Edits to an antibody Fv against a bacterial nuclease domain protein

The target was a bacterial Phage-Barnase-EndoU-ColicinE5/D-RelE like nuclease 2 domain-containing protein.

Target sequence: MDTVISVDGVPIRLTEERWFHIVENLDDMAGHYDDVLETVADPDLVLPGYRGSLIAVRNYGRKRYLFAIYRQVSCDDGFVITAYFDSKINRKRAIWKKT

Starting Fv, numbered sequentially along each chain: VH: QVQLQESGPGLVKPSETLSLTCTVSGGSISNSNYYWGWIRQPPGKGLEWIGSINYRGLTDYNPSLKSRVTISVDTSKNQFSLKMNSMTAADTAVYYCARSPEETESSSSPSNGNAFDYWGQGTLVTVSS VL: QSALTQPPSVSGAPGQRVAISCTGSSAQIGLGTEVHWYQQLPRTAPKLLIYGNSKRPSGVPDRFSGSQSGTSASLVITGLQPEDEADYFCQSLDLKLQAEVFGTGTKVTVL

All structures and binding outcomes here were computed rather than measured, so experiments might show something different.

Mutant 1. If I had to sum up the prediction for heavy Y35I + heavy D60Y + heavy S107I + light L93S, it would be far worse than the start. Originally, heavy Tyr35 lay against target Arg51, light Leu93 against target Tyr50, and heavy Asp60 against both, with a hydrogen bond to the Arg51 backbone. Heavy Ser107 only grazed target Thr15. The mutant could not be placed reliably, so its contacts were unknown, though disturbing so much around Tyr50 and Arg51 was a plausible cause. The starting design remained the current lead.

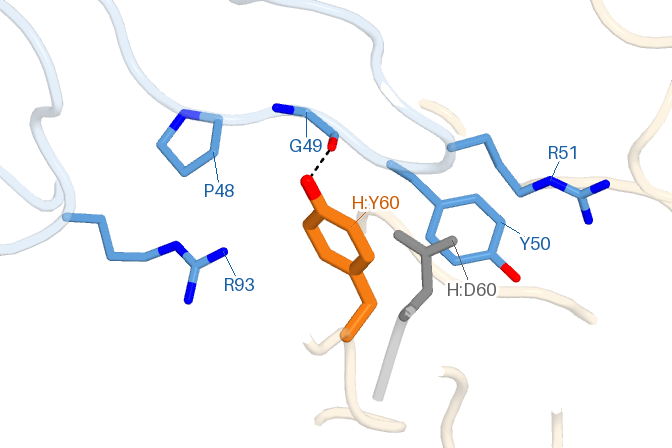
Heavy D60Y near target Tyr50 and Arg51, with the old side chain in gray, the new one in orange and target residues in blue. Each close-up shows one of several predicted models, with close polar atoms joined by dashes; a bond that most other predictions lack is treated as absent in the text.

Mutant 2. Benchmarked against the current lead, heavy D60Y + heavy S108Q + light L93W + light Q98L ranked far lower for predicted binding. Light Gln98 had rested against target Gly49, Tyr50 and Ile55 and hydrogen-bonded to the Tyr50 backbone, while heavy Ser108 had only brushed target Glu17. Again no dependable pose emerged. Larger rings in place of heavy Asp60 and light Leu93 may have crowded target Tyr50, but no edit could be singled out.

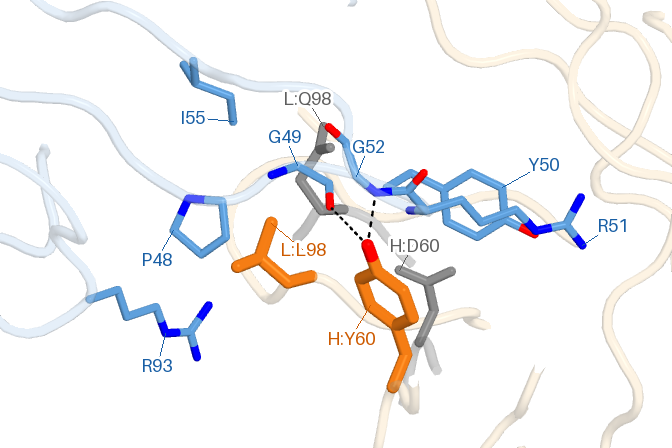
Heavy D60Y and light Q98L around target Gly49, Tyr50, Arg51 and Ile55.

Mutant 3. With heavy S107R + light L31T, modelled engagement with the target likely remained steady. Light Leu31 had leaned on target Leu26 and Tyr84; the smaller threonine gave up that packing and made a backbone hydrogen bond to target Thr82. Heavy Arg107 stayed peripheral, skimming target Glu17. Neither original side chain appeared essential, and the edits were not kept.

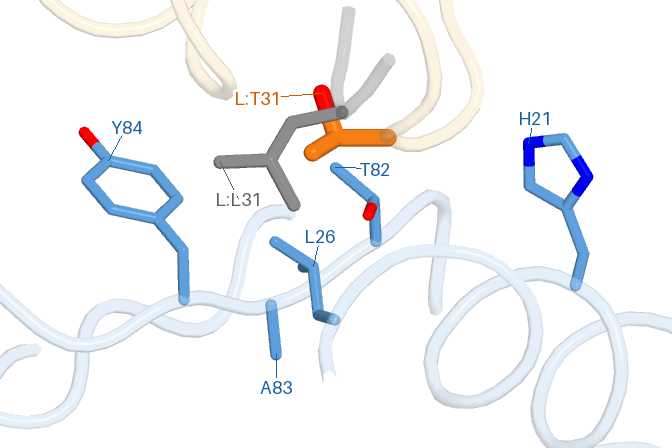
Light L31T beside target Leu26, Thr82 and Tyr84.

Mutant 4. Heavy L58I + light G30T seemed to leave predicted affinity intact. Heavy Ile58 met target Arg51 as the similarly hydrophobic leucine had. Light Thr30 packed against target Asn25, replacing the glycine's backbone hydrogen bond. Heavy Glu103 and Glu105 gained salt bridges to target Arg71 and Arg13, respectively, while heavy Asp60 lost its packing against Arg51. These changes may have cancelled out, and the current lead stood.

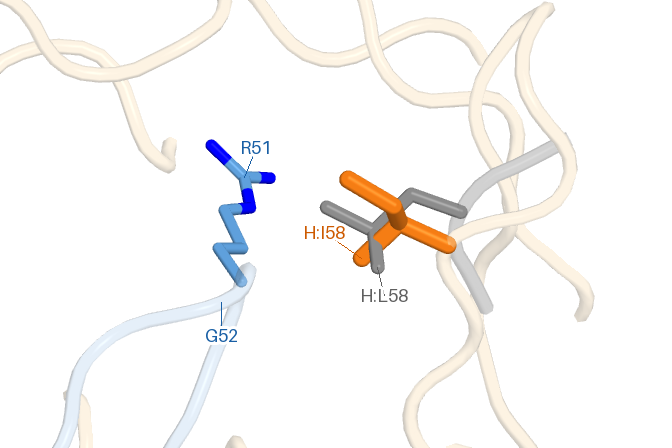
Heavy L58I next to target Arg51 and Gly52.

Mutant 5. In brief, the prediction for heavy E102R + light L93P + light L95T + light K96R was far worse. Heavy Arg102 brought positive charge close to target Arg71. Light Arg96 kept the lysine's salt bridge to target Asp86 but lost its packing and sat near the like-charged target Lys88. Light Pro93 and Thr95 gave up the leucines' contacts with target Tyr50 and Ile69, and the pose shifted. Charge repulsion and lost hydrophobic contact could both have contributed.

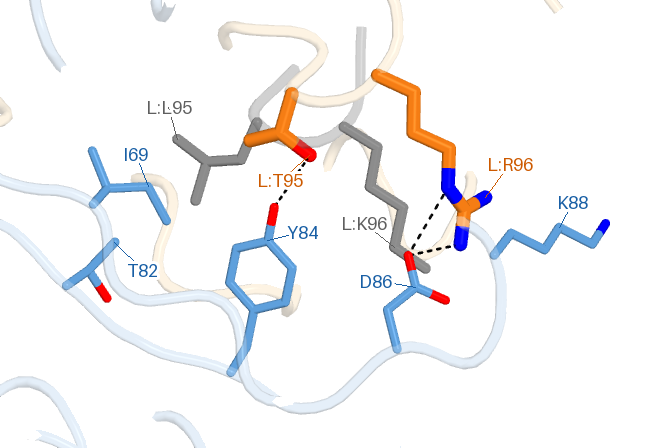
Light K96R and light L95T with target Ile69, Tyr84, Asp86 and Lys88.

Mutant 6. Set against the current lead, heavy S108K + heavy G113T ranked about equally for predicted binding. Heavy Lys108 found no lasting partner where serine had grazed target Glu17. Heavy Thr113 preserved the glycine's hydrogen bond to target Arg51, presumably because that bond used the binder's backbone. Light Leu31 added a backbone bond to target Thr82 without evident benefit, and neither edit was retained.

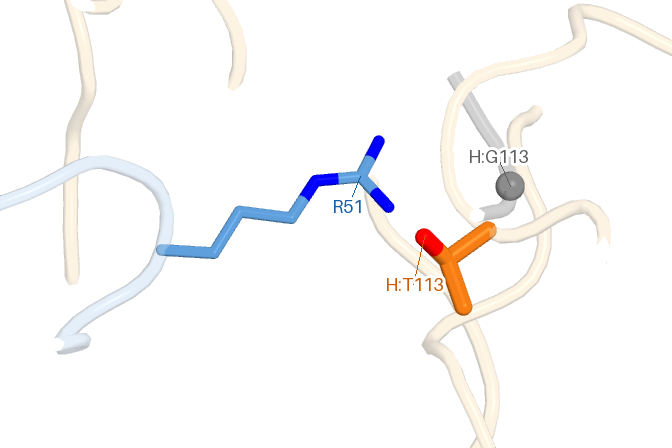
Heavy G113T beside target Arg51.

Mutant 7. With heavy Y35R + heavy S100A + heavy G113E + light E100L, predicted engagement likely faded. Heavy Glu113 formed a salt bridge with target Arg51, but heavy Arg35 put a like charge beside that residue, and heavy Ala100 lost the serine's hydrogen bond to it. Light Leu100 still touched target Tyr50, without the glutamate's hydrogen bond. The new salt bridge apparently could not offset the other changes.

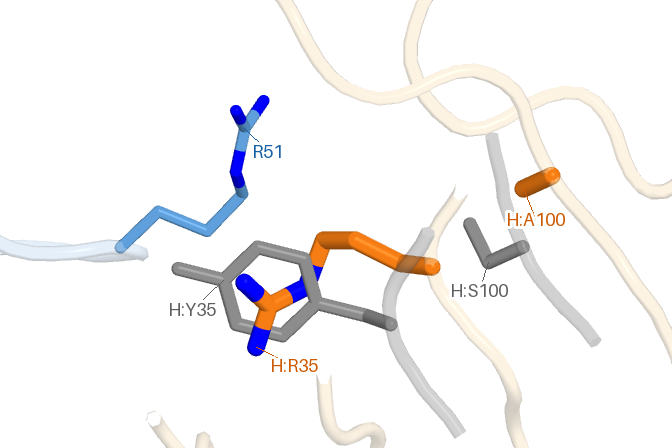
Heavy Y35R and heavy S100A around target Arg51.

Mutant 8. Heavy D60I + light L31W appeared to leave computed affinity about where it was. Heavy Ile60 stayed against target Tyr50 and Arg51 but lost the hydrogen bond to the Arg51 backbone, suggesting that bond was dispensable here. Light Trp31 covered target Leu26 and Tyr84, reached Asp86 and bonded through its backbone to Thr82. Elsewhere, heavy Leu58 came away from target Arg51, and light Gln98 from target Ile55. The current lead was unchanged.

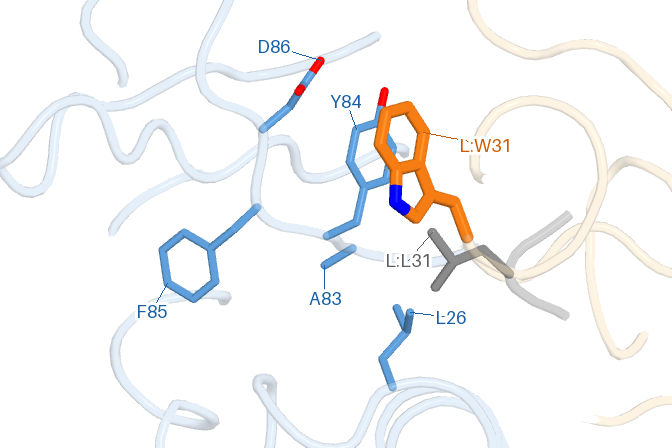
Light L31W with target Leu26, Tyr84 and Asp86.

Mutant 9. If I had to give the prediction for heavy N114W + light E100Y in a word, it would be worse. Light Tyr100 reproduced the glutamate's packing and hydrogen bond with target Tyr50, and heavy Trp114, like the asparagine, only skirted target Arg51. Heavy Glu103 even gained a salt bridge to target Arg71. The contacts did not explain the decline.

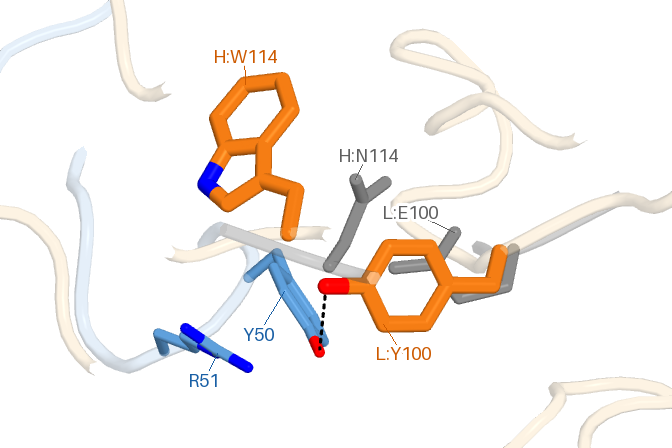
Light E100Y and heavy N114W near target Tyr50 and Arg51.

Mutant 10. Benchmarked against the current lead, heavy S52D + heavy L58V + light L93V + light E100M ranked higher for predicted binding. Heavy Ser52 had lacked a stable contact, whereas Asp52 formed a salt bridge with target Arg51. Light Met100 lay against Arg51 where the glutamate had engaged target Tyr50, light Val93 stayed on Tyr50, and heavy Val58 made only glancing contact. The pose shifted: heavy Tyr35 hydrogen-bonded to the Arg51 backbone, heavy Glu103 bonded to Tyr50, and heavy Glu102 met target Arg71. Heavy Trp49 left Tyr50, and light Lys96 lost its bridge to target Asp86. Giving Arg51 both a countercharge and a flexible nonpolar neighbour may have helped, although no edit was isolated. All four were carried forward as the current lead.

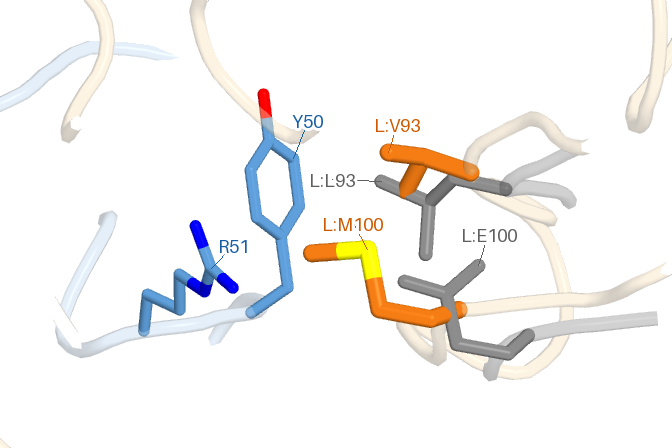
Light E100M and light L93V beside target Tyr50 and Arg51.

Mutant 11. With heavy Y35D + heavy D52W, modelled engagement likely weakened. The salt bridge to target Arg51 moved from heavy position 52 to heavy Asp35, and heavy Trp52 lay against the arginine. The hydrogen bond from heavy Tyr35 to the Arg51 backbone disappeared. An acid and an aromatic ring still flanked Arg51, so their exact placement probably mattered.

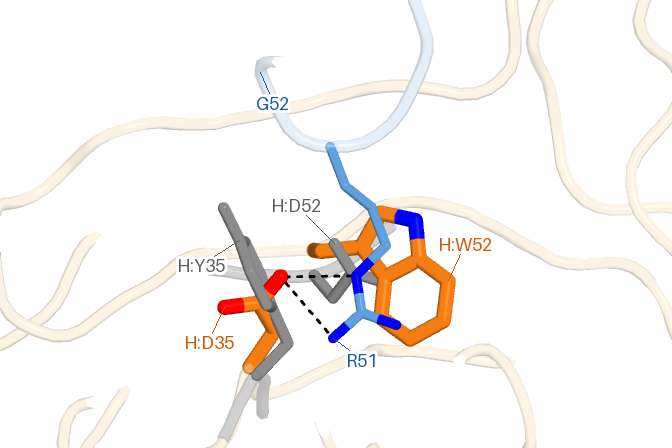
Heavy Y35D and heavy D52W with target Arg51 and Gly52.

Mutant 12. Heavy E105Q + light L31I seemed to preserve predicted affinity. Heavy Gln105 lost the salt bridge to target Arg13 but still nestled against Arg13, Thr15 and Phe79. Light Ile31 kept target Thr82 and Tyr84 while releasing Leu26. Either the charge at heavy 105 mattered little, or a new bridge from light Glu34 to target Arg18 compensated. The edits were not adopted.

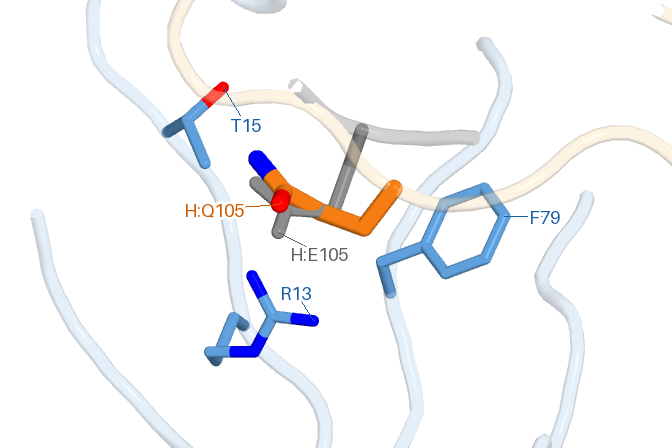
Heavy E105Q among target Arg13, Thr15 and Phe79.

Mutant 13. Summed up briefly, heavy Y35L + heavy S107D + heavy N114Y + light L31Y was predicted to be far worse. Heavy Leu35 lacked the tyrosine's bond to the target Arg51 backbone, and light Tyr31 gave up target Leu26 and Tyr84, only brushing Asn25 and Thr82. Heavy Asp107 gained a bridge to target Arg13. Heavy Tyr114 lay against target Tyr50 and Arg51 and hydrogen-bonded to Arg71 instead of Arg51. The pose shifted and heavy Glu102 lost its bridge to Arg71, so the new contacts may have displaced more useful ones.

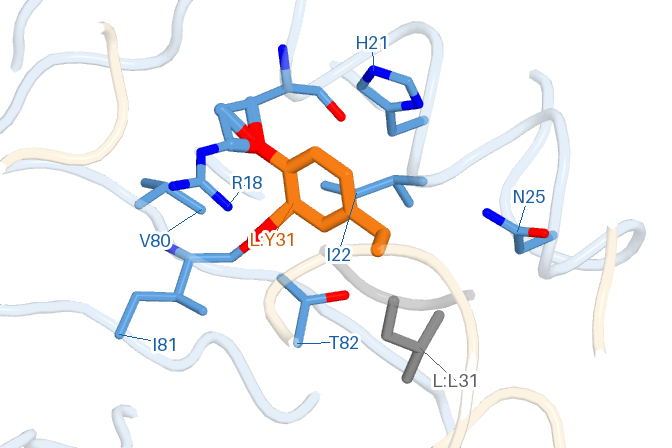
Light L31Y near target His21, Asn25 and Thr82, with the old binder laid onto the new pose.

Mutant 14. Compared with the current lead, heavy S107N + light Q98R ranked higher for predicted binding. Heavy Asn107 grazed target Glu17 as serine had. Light Arg98 stretched along target Pro48, Gly49 and Tyr50, giving up the glutamine's Ile55 contact and its bond to the Tyr50 backbone. It also approached the like-charged target Arg93, while heavy Asp60 lost its packing against target Arg51. Reaching Pro48 may have helped, but the contacts did not clearly explain the gain. Both edits entered the current lead.

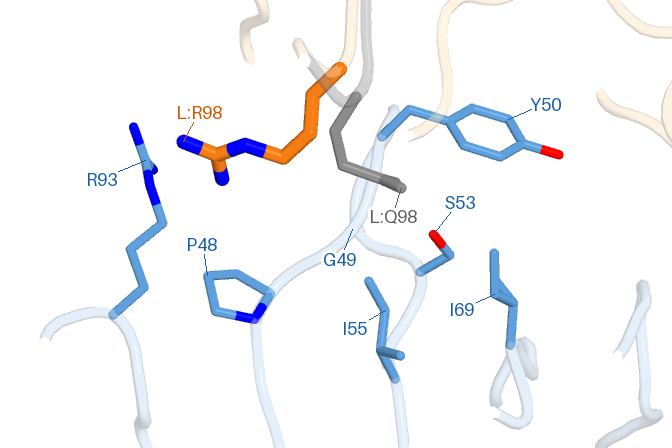
Light Q98R with target Pro48, Gly49, Tyr50, Ile55 and Arg93.

Mutant 15. With heavy E103I + heavy N114L, predicted engagement likely faded sharply. Heavy Glu103 had bridged to target Arg71, hydrogen-bonded to Tyr50 and rested against Tyr50 and Ile81; isoleucine instead met target Val73 and Phe79. Heavy Leu114 touched target Tyr50 and Arg51 but lost the asparagine's hydrogen bond to Arg51. Nearby, heavy Glu105 lost its packing against target Arg13 and Thr15. Hydrophobic contact apparently could not replace this loop's polar anchors.

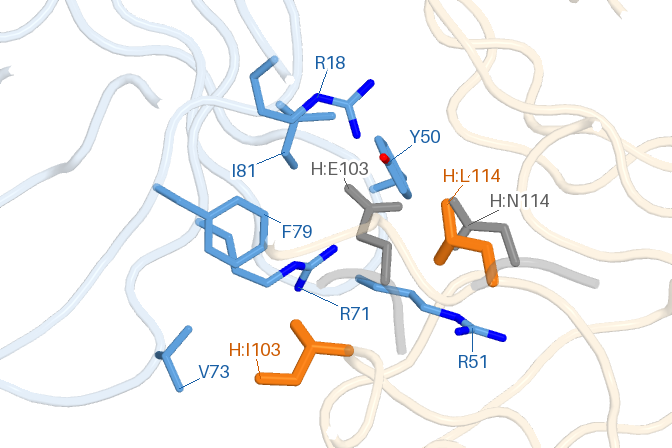
Heavy E103I and heavy N114L among target Tyr50, Arg51, Arg71, Val73 and Phe79.

Mutant 16. Heavy E102Q + light L31Q seemed to leave computed affinity intact. Heavy Gln102 stayed against target Arg71 without the salt bridge, perhaps tolerated because heavy Glu103 could still supply a countercharge. Light Gln31 matched the leucine's backbone bond to target Thr82 and its contact with Tyr84. Neither edit was kept.

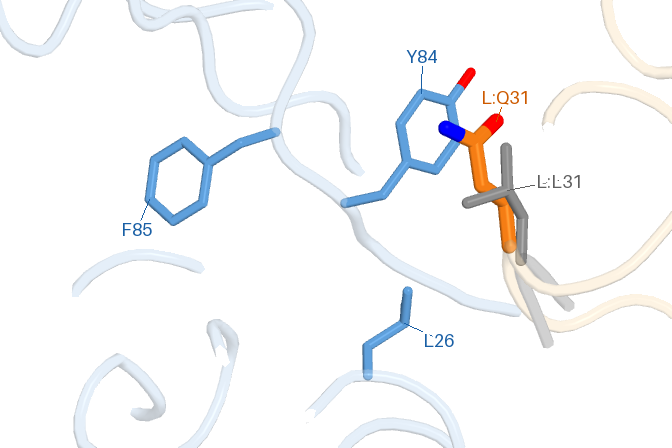
Light L31Q beside target Leu26, Tyr84 and Phe85.

The best design was mutant 14, which carried heavy S52D + heavy L58V + heavy S107N + light L93V + light Q98R + light E100M. It ranked far above the start for predicted binding, with a confidently modelled interface.

Final sequence: VH: QVQLQESGPGLVKPSETLSLTCTVSGGSISNSNYYWGWIRQPPGKGLEWIGDINYRGVTDYNPSLKSRVTISVDTSKNQFSLKMNSMTAADTAVYYCARSPEETESNSSPSNGNAFDYWGQGTLVTVSS VL: QSALTQPPSVSGAPGQRVAISCTGSSAQIGLGTEVHWYQQLPRTAPKLLIYGNSKRPSGVPDRFSGSQSGTSASLVITGLQPEDEADYFCQSVDLKLRAMVFGTGTKVTVL

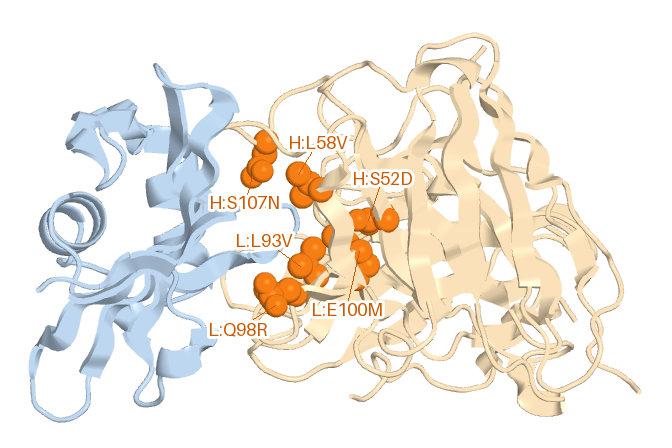
The whole final complex, with the target in pale blue, the binder in pale orange and side chains that differ from the start as orange spheres.

Overall, the predictions favored a binder built around target Tyr50 and Arg51. Arg51 was best served by an acid at heavy 52, tyrosine at heavy 35, small hydrogen-bonding side chains at heavy 100 and 114, and methionine at light 100. Tyr50 suited aliphatic residues at light 93 and 95, with the long light Arg98 alongside. Heavy Glu103 tied Tyr50 to target Arg71, whereas heavy 102 and 105 tolerated glutamine, which kept their packing. Light 31 accepted varied side chains when its backbone bonded to target Thr82.

The predictions disfavored designs that placed positive charge beside target Arg51 or Arg71, replaced heavy Tyr35, or put bulky or nonpolar residues at heavy 103 or 114. The same held for tyrosine at heavy 60 and for serine, proline or tryptophan at light 93. Every mutant combined edits, so these preferences were inferences, but together they pointed to acidic and polar partners for target Arg51 and Arg71 and moderately sized hydrophobic side chains against Tyr50.